An arginine set between two prolines marked the binding site on this target, a carboxypeptidase regulatory-like domain-containing protein from Planctomycetia. Its loop, the adjoining strands and a second loop bearing a tyrosine faced a helical minibinder of 69 residues. Every structure and binding outcome described here was computed rather than measured.

Target sequence: MLRHVAVASLLLSAVGCGSDVPFEYLRVQGRLTYEDGSVIPASGIRLQFVPVDAQPVDGAYPRPASADVDAQGNFKNVTSYKYGDGLIPGKHKVAIFYANDKDGKLLVPKEFTHAGTTSLVVDTADAPFEMKVPKP

Starting binder: DYEYYEEYERLKYIVDEFEGRLSKKELEELLEQIAEVRERMEEEGYEKSYLYQELEFLYSYVEYYLQYQ

This is the structural model for those sequences.
């Protein structure tokens, strides 16, 4: 374990972070699989949701969100500020992290691992999301 | 090895506490610092580690805010 106590603070540590956001969030969930419906065989996959065409409110831009993908490919607790609060309405690019086997081999095509290159886009209006990627 | 965890923790704290209040210059400096840690980890062969992917996640997070400056 690291000398620094960062565990509890990563998402919920700052007084005022969650209370100062001028955004309305929609609770969303979904599933990530390969195109054939099979589960991506990695543990600890994390998704990053990056708003497309975000507009500031009171001088603030919305946060990118994240979600952990379970062993069946489901994700439920999409989080922008407070655990499970969801996404701002609209379209989001989706990047996939930690989709590696135990030897570090990437189990999704590389373009999906960066928000700048991903072709995964979801719209909150289409939740729950069915996200499919090709095999690498 | 554990020193990369300390560098990550400091960078993460800055992002978590100040991302909406950082200037364009401060965001650019933050990206540069994250990239520097990443590059050193690459030189040591850690580009597939958990921590390296945390830095990639953090980089993308900061890059998002920079595009709106």

The binder's third helix made most of the contacts. Its Y50, Q53 and E54 gathered around target Y98, F57 lay on the strands, and Y61, Y64, Y65 and Y68 met the proline-rich loop and its surroundings. A script chose the mutations, all in the binder. Each variant was built on the current lead, at first the starting design, and its mutations were kept only if it took over.

Q53->M/Y64->W began the series. Q53 had hydrogen-bonded to target N100 and the backbone of Y98, while Y64 packed on target V50, P51, P62 and P64 and hydrogen-bonded to the P62 backbone. The binder was predicted to bind more loosely, and no reliable pose emerged. Tryptophan may have fitted poorly among the prolines, though the methionine could have contributed.

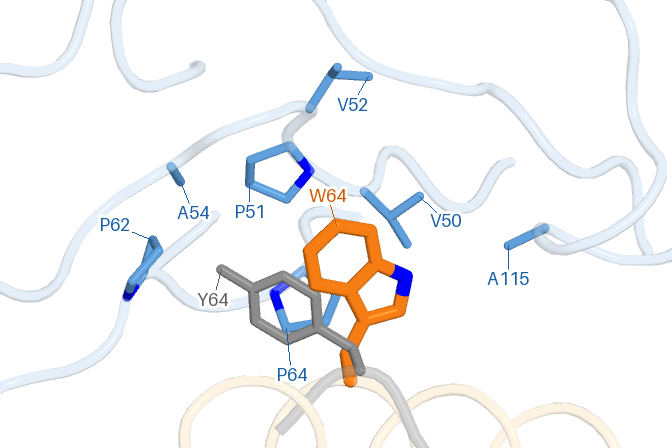
Y64->W beside target V50, P51, P62 and P64, with the old side chain gray, the new one orange and target residues blue. Throughout, dashed lines are the polar contacts of just the one model drawn; some don't hold up in repeat predictions, and the text doesn't count them.

Q53->L/E54->D/Y61->M replaced that same glutamine, a glutamate salt-bridged to target R46, and a tyrosine resting on target R63 and P64. Modelled binding held steady. In a shifted pose, L53 packed on target Y98, D54 hydrogen-bonded to it but lost the salt bridge, and M61 touched P64. New contacts, including those of binder G20 and R21 with target Y61, may have offset the losses.

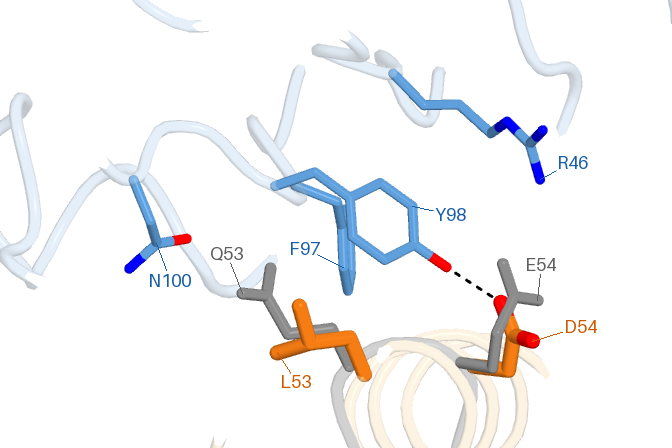
Q53->L/E54->D near target R46, F97, Y98 and N100.

In Y5->E/E19->A/Y50->N, Y5 had no stable contact, E19 had formed a salt bridge with target R63, and Y50 had hydrogen-bonded to target R46 and packed on Y98. Predicted affinity was similar to the current lead's. The pose moved and the links from these positions to both arginines disappeared, while N50 still packed on target Y98 and hydrogen-bonded to it through the backbone. Neither lost link seemed essential.

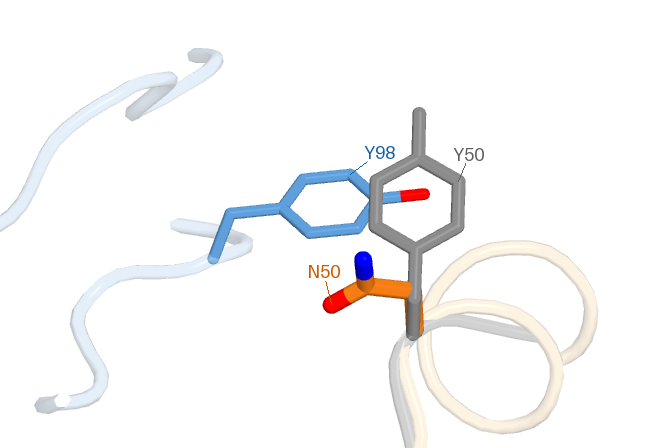
Y50->N beside target Y98, with the old binder laid onto the new pose.

Y2->I/E56->K changed a tyrosine with no lasting contact and a glutamate that grazed target F97 and H114. This variant's computed binding was comparable to the current lead's. K56 packed on target F97 and hydrogen-bonded to T113, but binder Q53 lost its bond to target N100, perhaps an even trade.

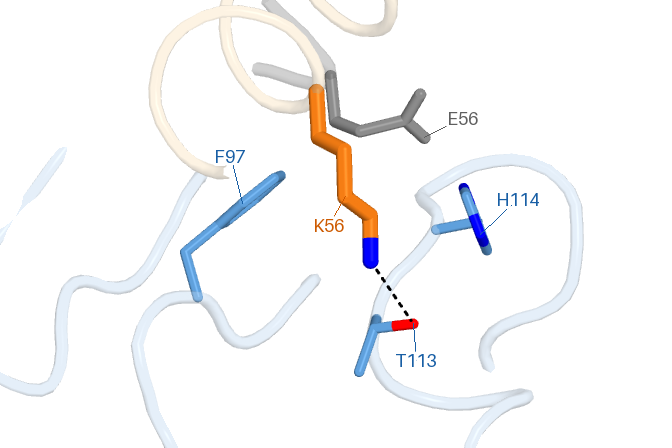
E56->K near target F97, T113 and H114.

E36->D/S60->G altered a second-helix glutamate that made no steady contact and a serine hydrogen-bonded to target Q48. The binder was predicted to bind tighter, and this variant became the current lead. G60 only brushed target Q48, and binder E54 lost its backbone bond to target Y98, so the contacts did not explain the gain. Removing a side chain might have let the helix settle more comfortably against the strand.

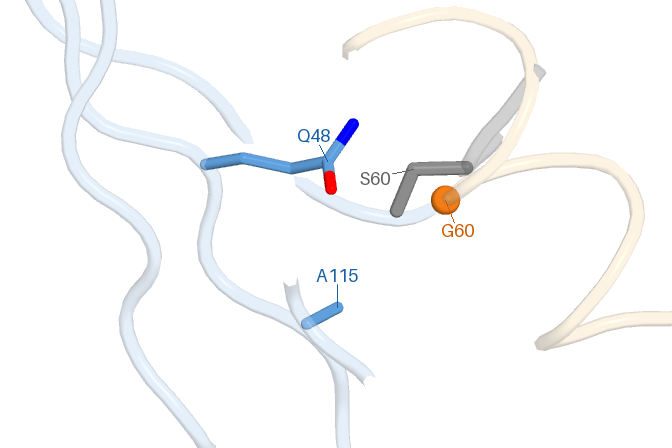
S60->G near target Q48 and A115.

Y64->K/Y65->V replaced neighboring tyrosines. Y64 now covered target A54 as well as V50 and the prolines, whereas Y65 only skimmed target P62, R63 and P64. Modelled binding dropped sharply, without a dependable pose. A charged, flexible lysine was probably a poor substitute for a ring on this nonpolar patch, and valine is not favored in helices.

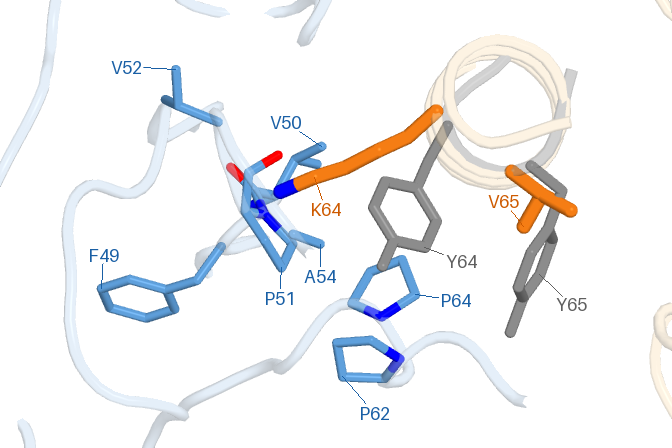
Y64->K/Y65->V near target V50, P51, P62 and P64, with the variant laid onto the earlier pose.

E19->G/Q53->H removed the glutamate paired with target R63 and the glutamine bonded to target Y98 and N100. Predicted affinity stayed close to the current lead's. H53 kept only the packing on target Y98. As the pose shifted, binder D16 made a backbone hydrogen bond to target R63, G20 bonded backbone to backbone with target Y61, and R21 packed on target A60, plausibly making up the difference.

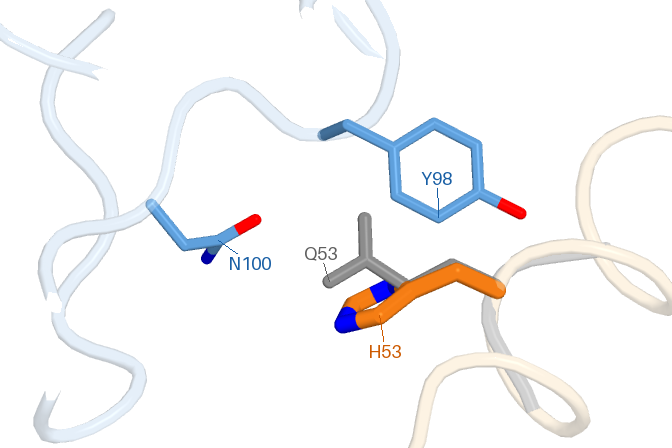
Q53->H beside target Y98 and N100, with the old binder laid onto the new pose.

Y50->V/Y61->K/Y64->D exchanged tyrosines along the third helix. Y50 had packed on target Y98, Y61 had packed on target P64 and bonded to its backbone, and Y64 had covered the valine and proline patch. The variant was computed to bind far less favorably than the current lead and could not be placed with confidence. Burying aspartate against nonpolar residues was likely costly, although the other mutations clouded the attribution.

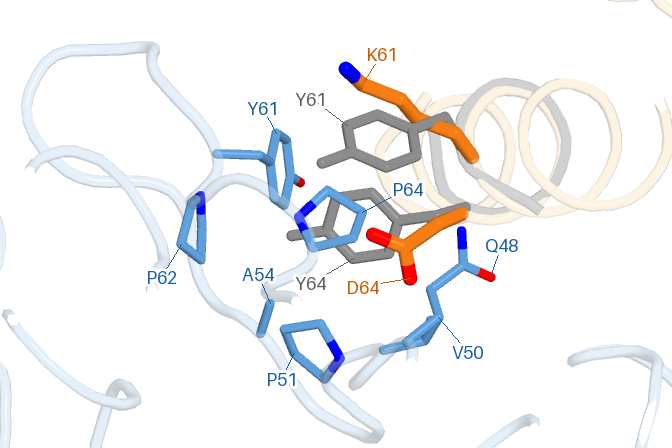
Y61->K/Y64->D near target Q48, V50, P62 and P64, with the variant laid onto the earlier pose.

Y64->V/Y65->T put short, branched side chains in place of the ring on target V50 and the prolines and its lightly touching neighbor. The binder was expected to bind much more loosely, with no trustworthy pose. Neither replacement was charged, so lost ring surface or a weakened helix seemed the likelier cause.

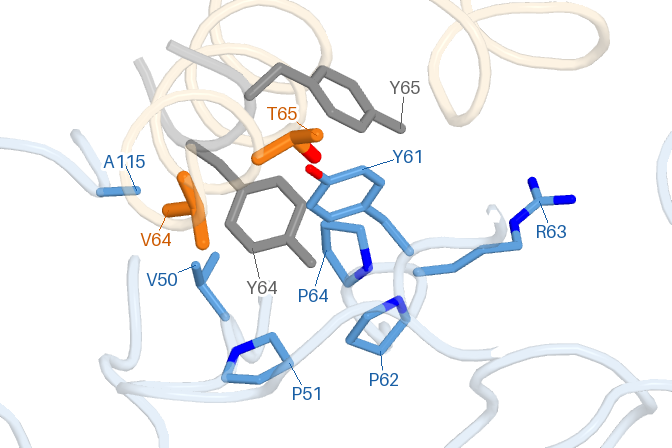
Y64->V/Y65->T near target V50, P51, P62 and P64.

Y61->L/Y64->L swapped the tyrosines that packed on the proline-rich loop and hydrogen-bonded to the backbones of target P64 and P62, respectively. Modelled binding fell. L61 still packed on target P64, and L64 on V50, P51, R63 and P64, but neither offered a hydroxyl. Binder Y68 moved its hydrogen bond from target A54 to P62. Nonpolar bulk apparently preserved the docking without matching what the tyrosines supplied.

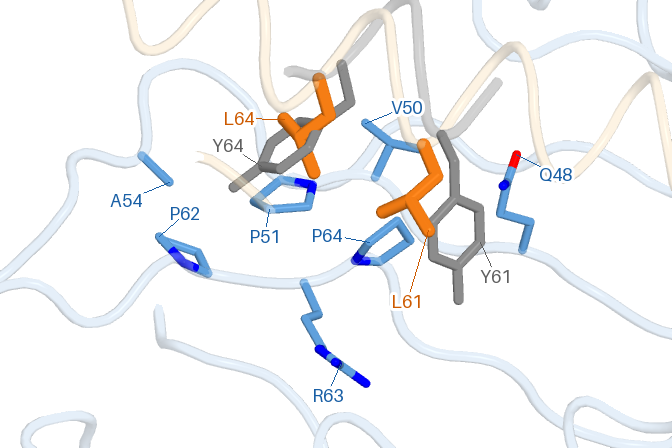
Y61->L/Y64->L near target V50, P51, P62 and P64.

In Y59->S/Y65->E, Y59 had packed on target H114, and Y65 had made only glancing contact with target P62, R63 and P64. Predicted affinity was far below the current lead's, and the pose was unresolved. Such modest contacts hardly explained a loss this large. Either ring may also have supported the binder's own fold.

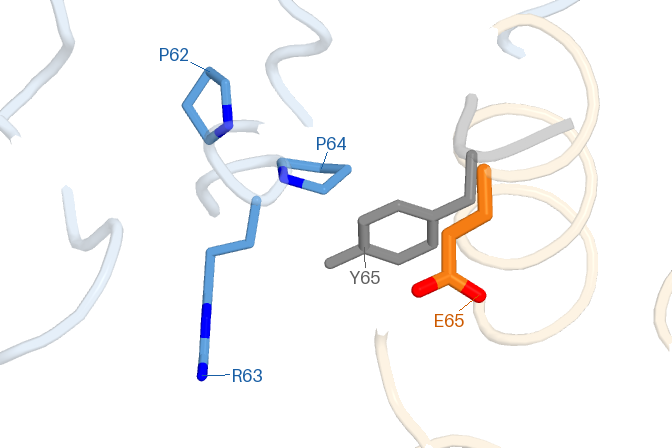
Y65->E beside target P62, R63 and P64.

V37->L/Y68->A changed a second-helix valine with no regular target contact and a tyrosine that packed on target A54 and Y61 and bonded to the A54 backbone. The variant was computed to bind more favorably and became the current lead. A68 packed on target Y61 and made a backbone hydrogen bond to it. The small side chain may have suited the close approach of the helix end, or leucine may have steadied the fold.

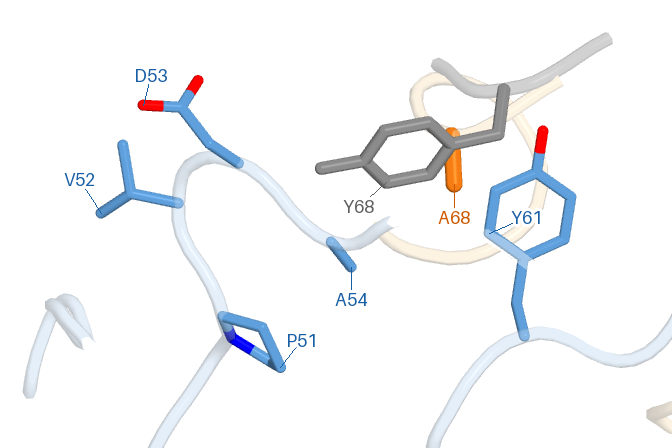
Y68->A near target A54 and Y61.

F18->R/Q53->N replaced a first-helix phenylalanine lacking steady contact and the glutamine bonded to target Y98 and N100. The binder was expected to bind tighter, and this variant took over as the current lead. N53 merely packed on target Y98, and R18 made no stable contact. Nearby, however, binder G20 bonded backbone to backbone with target Y61, while R21 bonded to the backbone of target D58 and packed on A60. This grip may have outweighed the lost bonds and some lost packing on target F97 and S66.

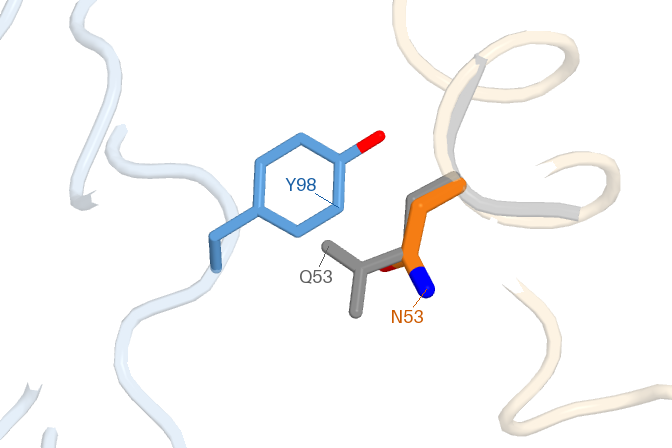
Q53->N beside target Y98, with the old binder laid onto the new pose.

E54->D/E56->D shortened the glutamate that paired with target R46 and bonded to Y98, along with the one grazing target F97 and H114. Modelled binding dropped steeply. D54 held target Y98 but lost R46, D56 packed on F97, and binder R21 let go of target D58. Binder N53 and Y61 gained hydrogen bonds. Since D54 had been tolerated earlier in a shifted pose, the missing salt bridge was probably only part of the cause; paired aspartates may also have weakened the helix.

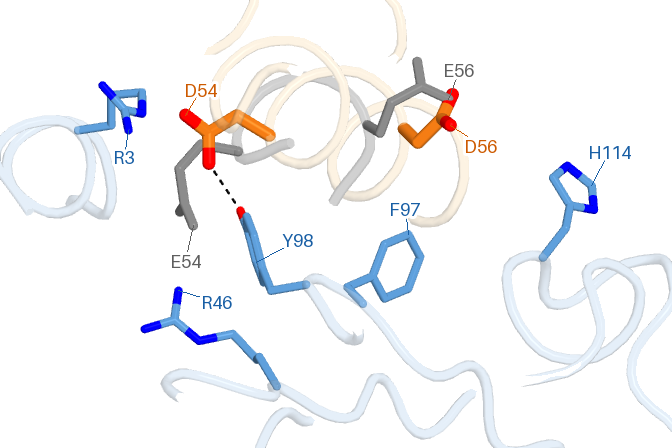
E54->D/E56->D near target R46, F97, Y98 and H114.

E19->L/F57->L/Y64->R touched the partner of target R63, the phenylalanine lying on target R46, Q48 and F97, and the tyrosine on the prolines. Predicted affinity was much lower than the current lead's, and no convincing pose was found. E19 had been replaceable before, so the loss of one or both rings was the more plausible cause.

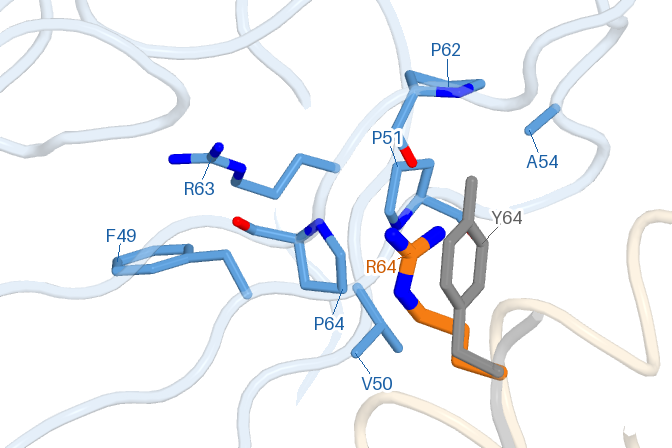
Y64->R near target V50, P51, P62 and P64, with the variant laid onto the earlier pose.

In K48->R/E56->W/Y64->W, K48 had packed on target G104, E56 had lightly touched F97 and H114, and Y64 still sat on the proline patch. The computed binding was far less favorable than the current lead's, again without a secure pose. Tryptophan at 64 had now accompanied two losses, suggesting that not just any aromatic ring would do, though W56 could also have crowded the interface.

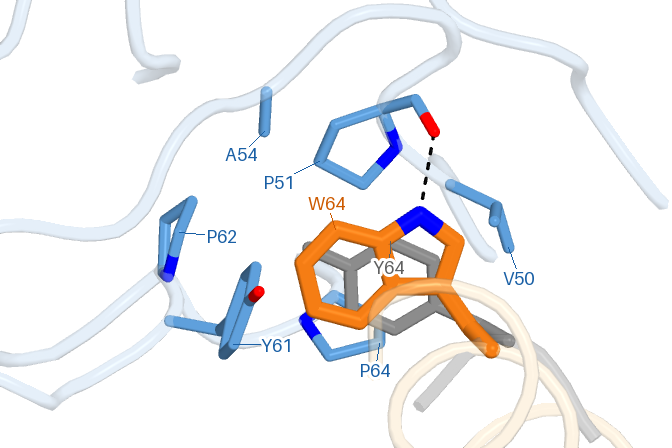
Y64->W near target V50, P51, P62 and P64.

E19->G/E32->K/A35->E removed the salt bridge and packing with target R63 and changed two second-helix residues that had no lasting contacts. The binder was predicted to bind tighter, making this variant the current lead. None of the new residues held the target, but binder D16 gained a backbone hydrogen bond to target R63, while binder K48 left target G104. Glycine may have helped the loop approach, although its earlier appearance had brought the same bond with no net gain, so the second-helix mutations might have mattered too.

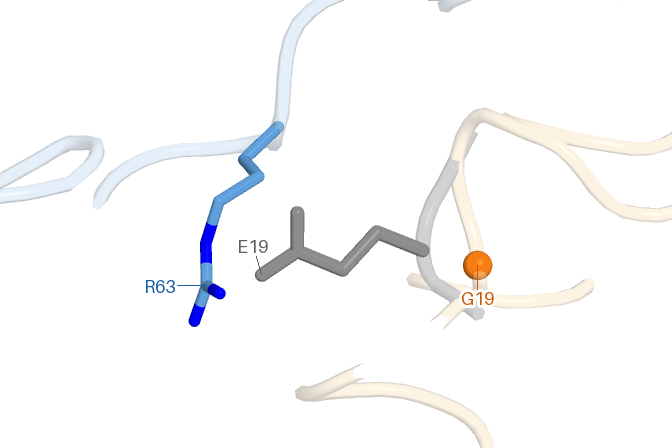
E19->G beside target R63.

Y65->D/Q69->W replaced a tyrosine now packed on target Y61, R63 and P64 and the terminal glutamine that brushed target Y61. Modelled binding fell a long way, leaving no credible pose. Aspartate probably gave up useful ring packing and disfavored the helix, though the added tryptophan could not be ruled out.

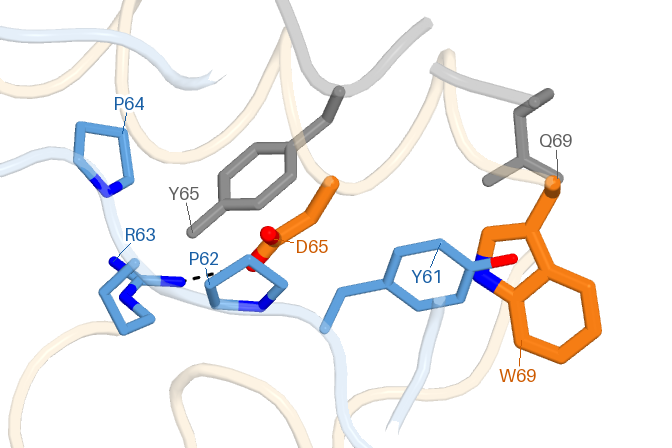
Y65->D/Q69->W near target Y61, P62, R63 and P64.

The best design overall carried F18->R/E19->G/E32->K/A35->E/E36->D/V37->L/Q53->N/S60->G/Y68->A. It was predicted to bind far better than the start, with a confidently modelled interface.

Final binder: DYEYYEEYERLKYIVDERGGRLSKKELEELLKQIEDLRERMEEEGYEKSYLYNELEFLYGYVEYYLQAQ

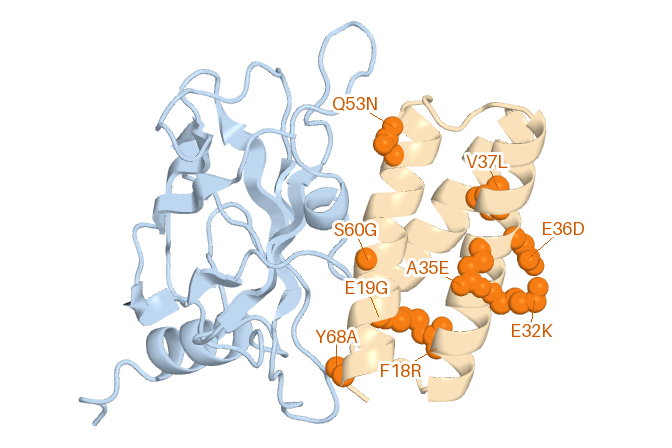
The whole final complex, with the target pale blue, the binder pale orange and the side chains that differ from the start as orange spheres.

The predictions favored a helix presenting flat rings to the target's proline-rich loop and strands. Binder Y64 had the strongest case, covering target V50, P51, A54, P62 and P64 and bonding to the P62 backbone. Every variant that replaced it or Y65 lost predicted affinity, though neither was ever mutated alone. Binder F57 and Y61 carried the middle of the interface, with F57 on target R46, Q48, S66 and F97. Binder Y50 and E54 held target R46 and Y98, with glutamate providing the reach for a salt bridge that aspartate lacked. Positions 50, 53 and 61 tolerated some substitution.

The predictions also favored, always alongside other mutations, small residues at binder positions 19, 60 and 68, and backbone hydrogen bonds from the binder's 16 to 21 stretch to target D58, Y61 and R63. A salt bridge to target R63 appeared unnecessary. The predictions argued against charged, aliphatic or oversized replacements at 64, short or acidic ones at 65, and shortening the glutamates at 54 and 56 together.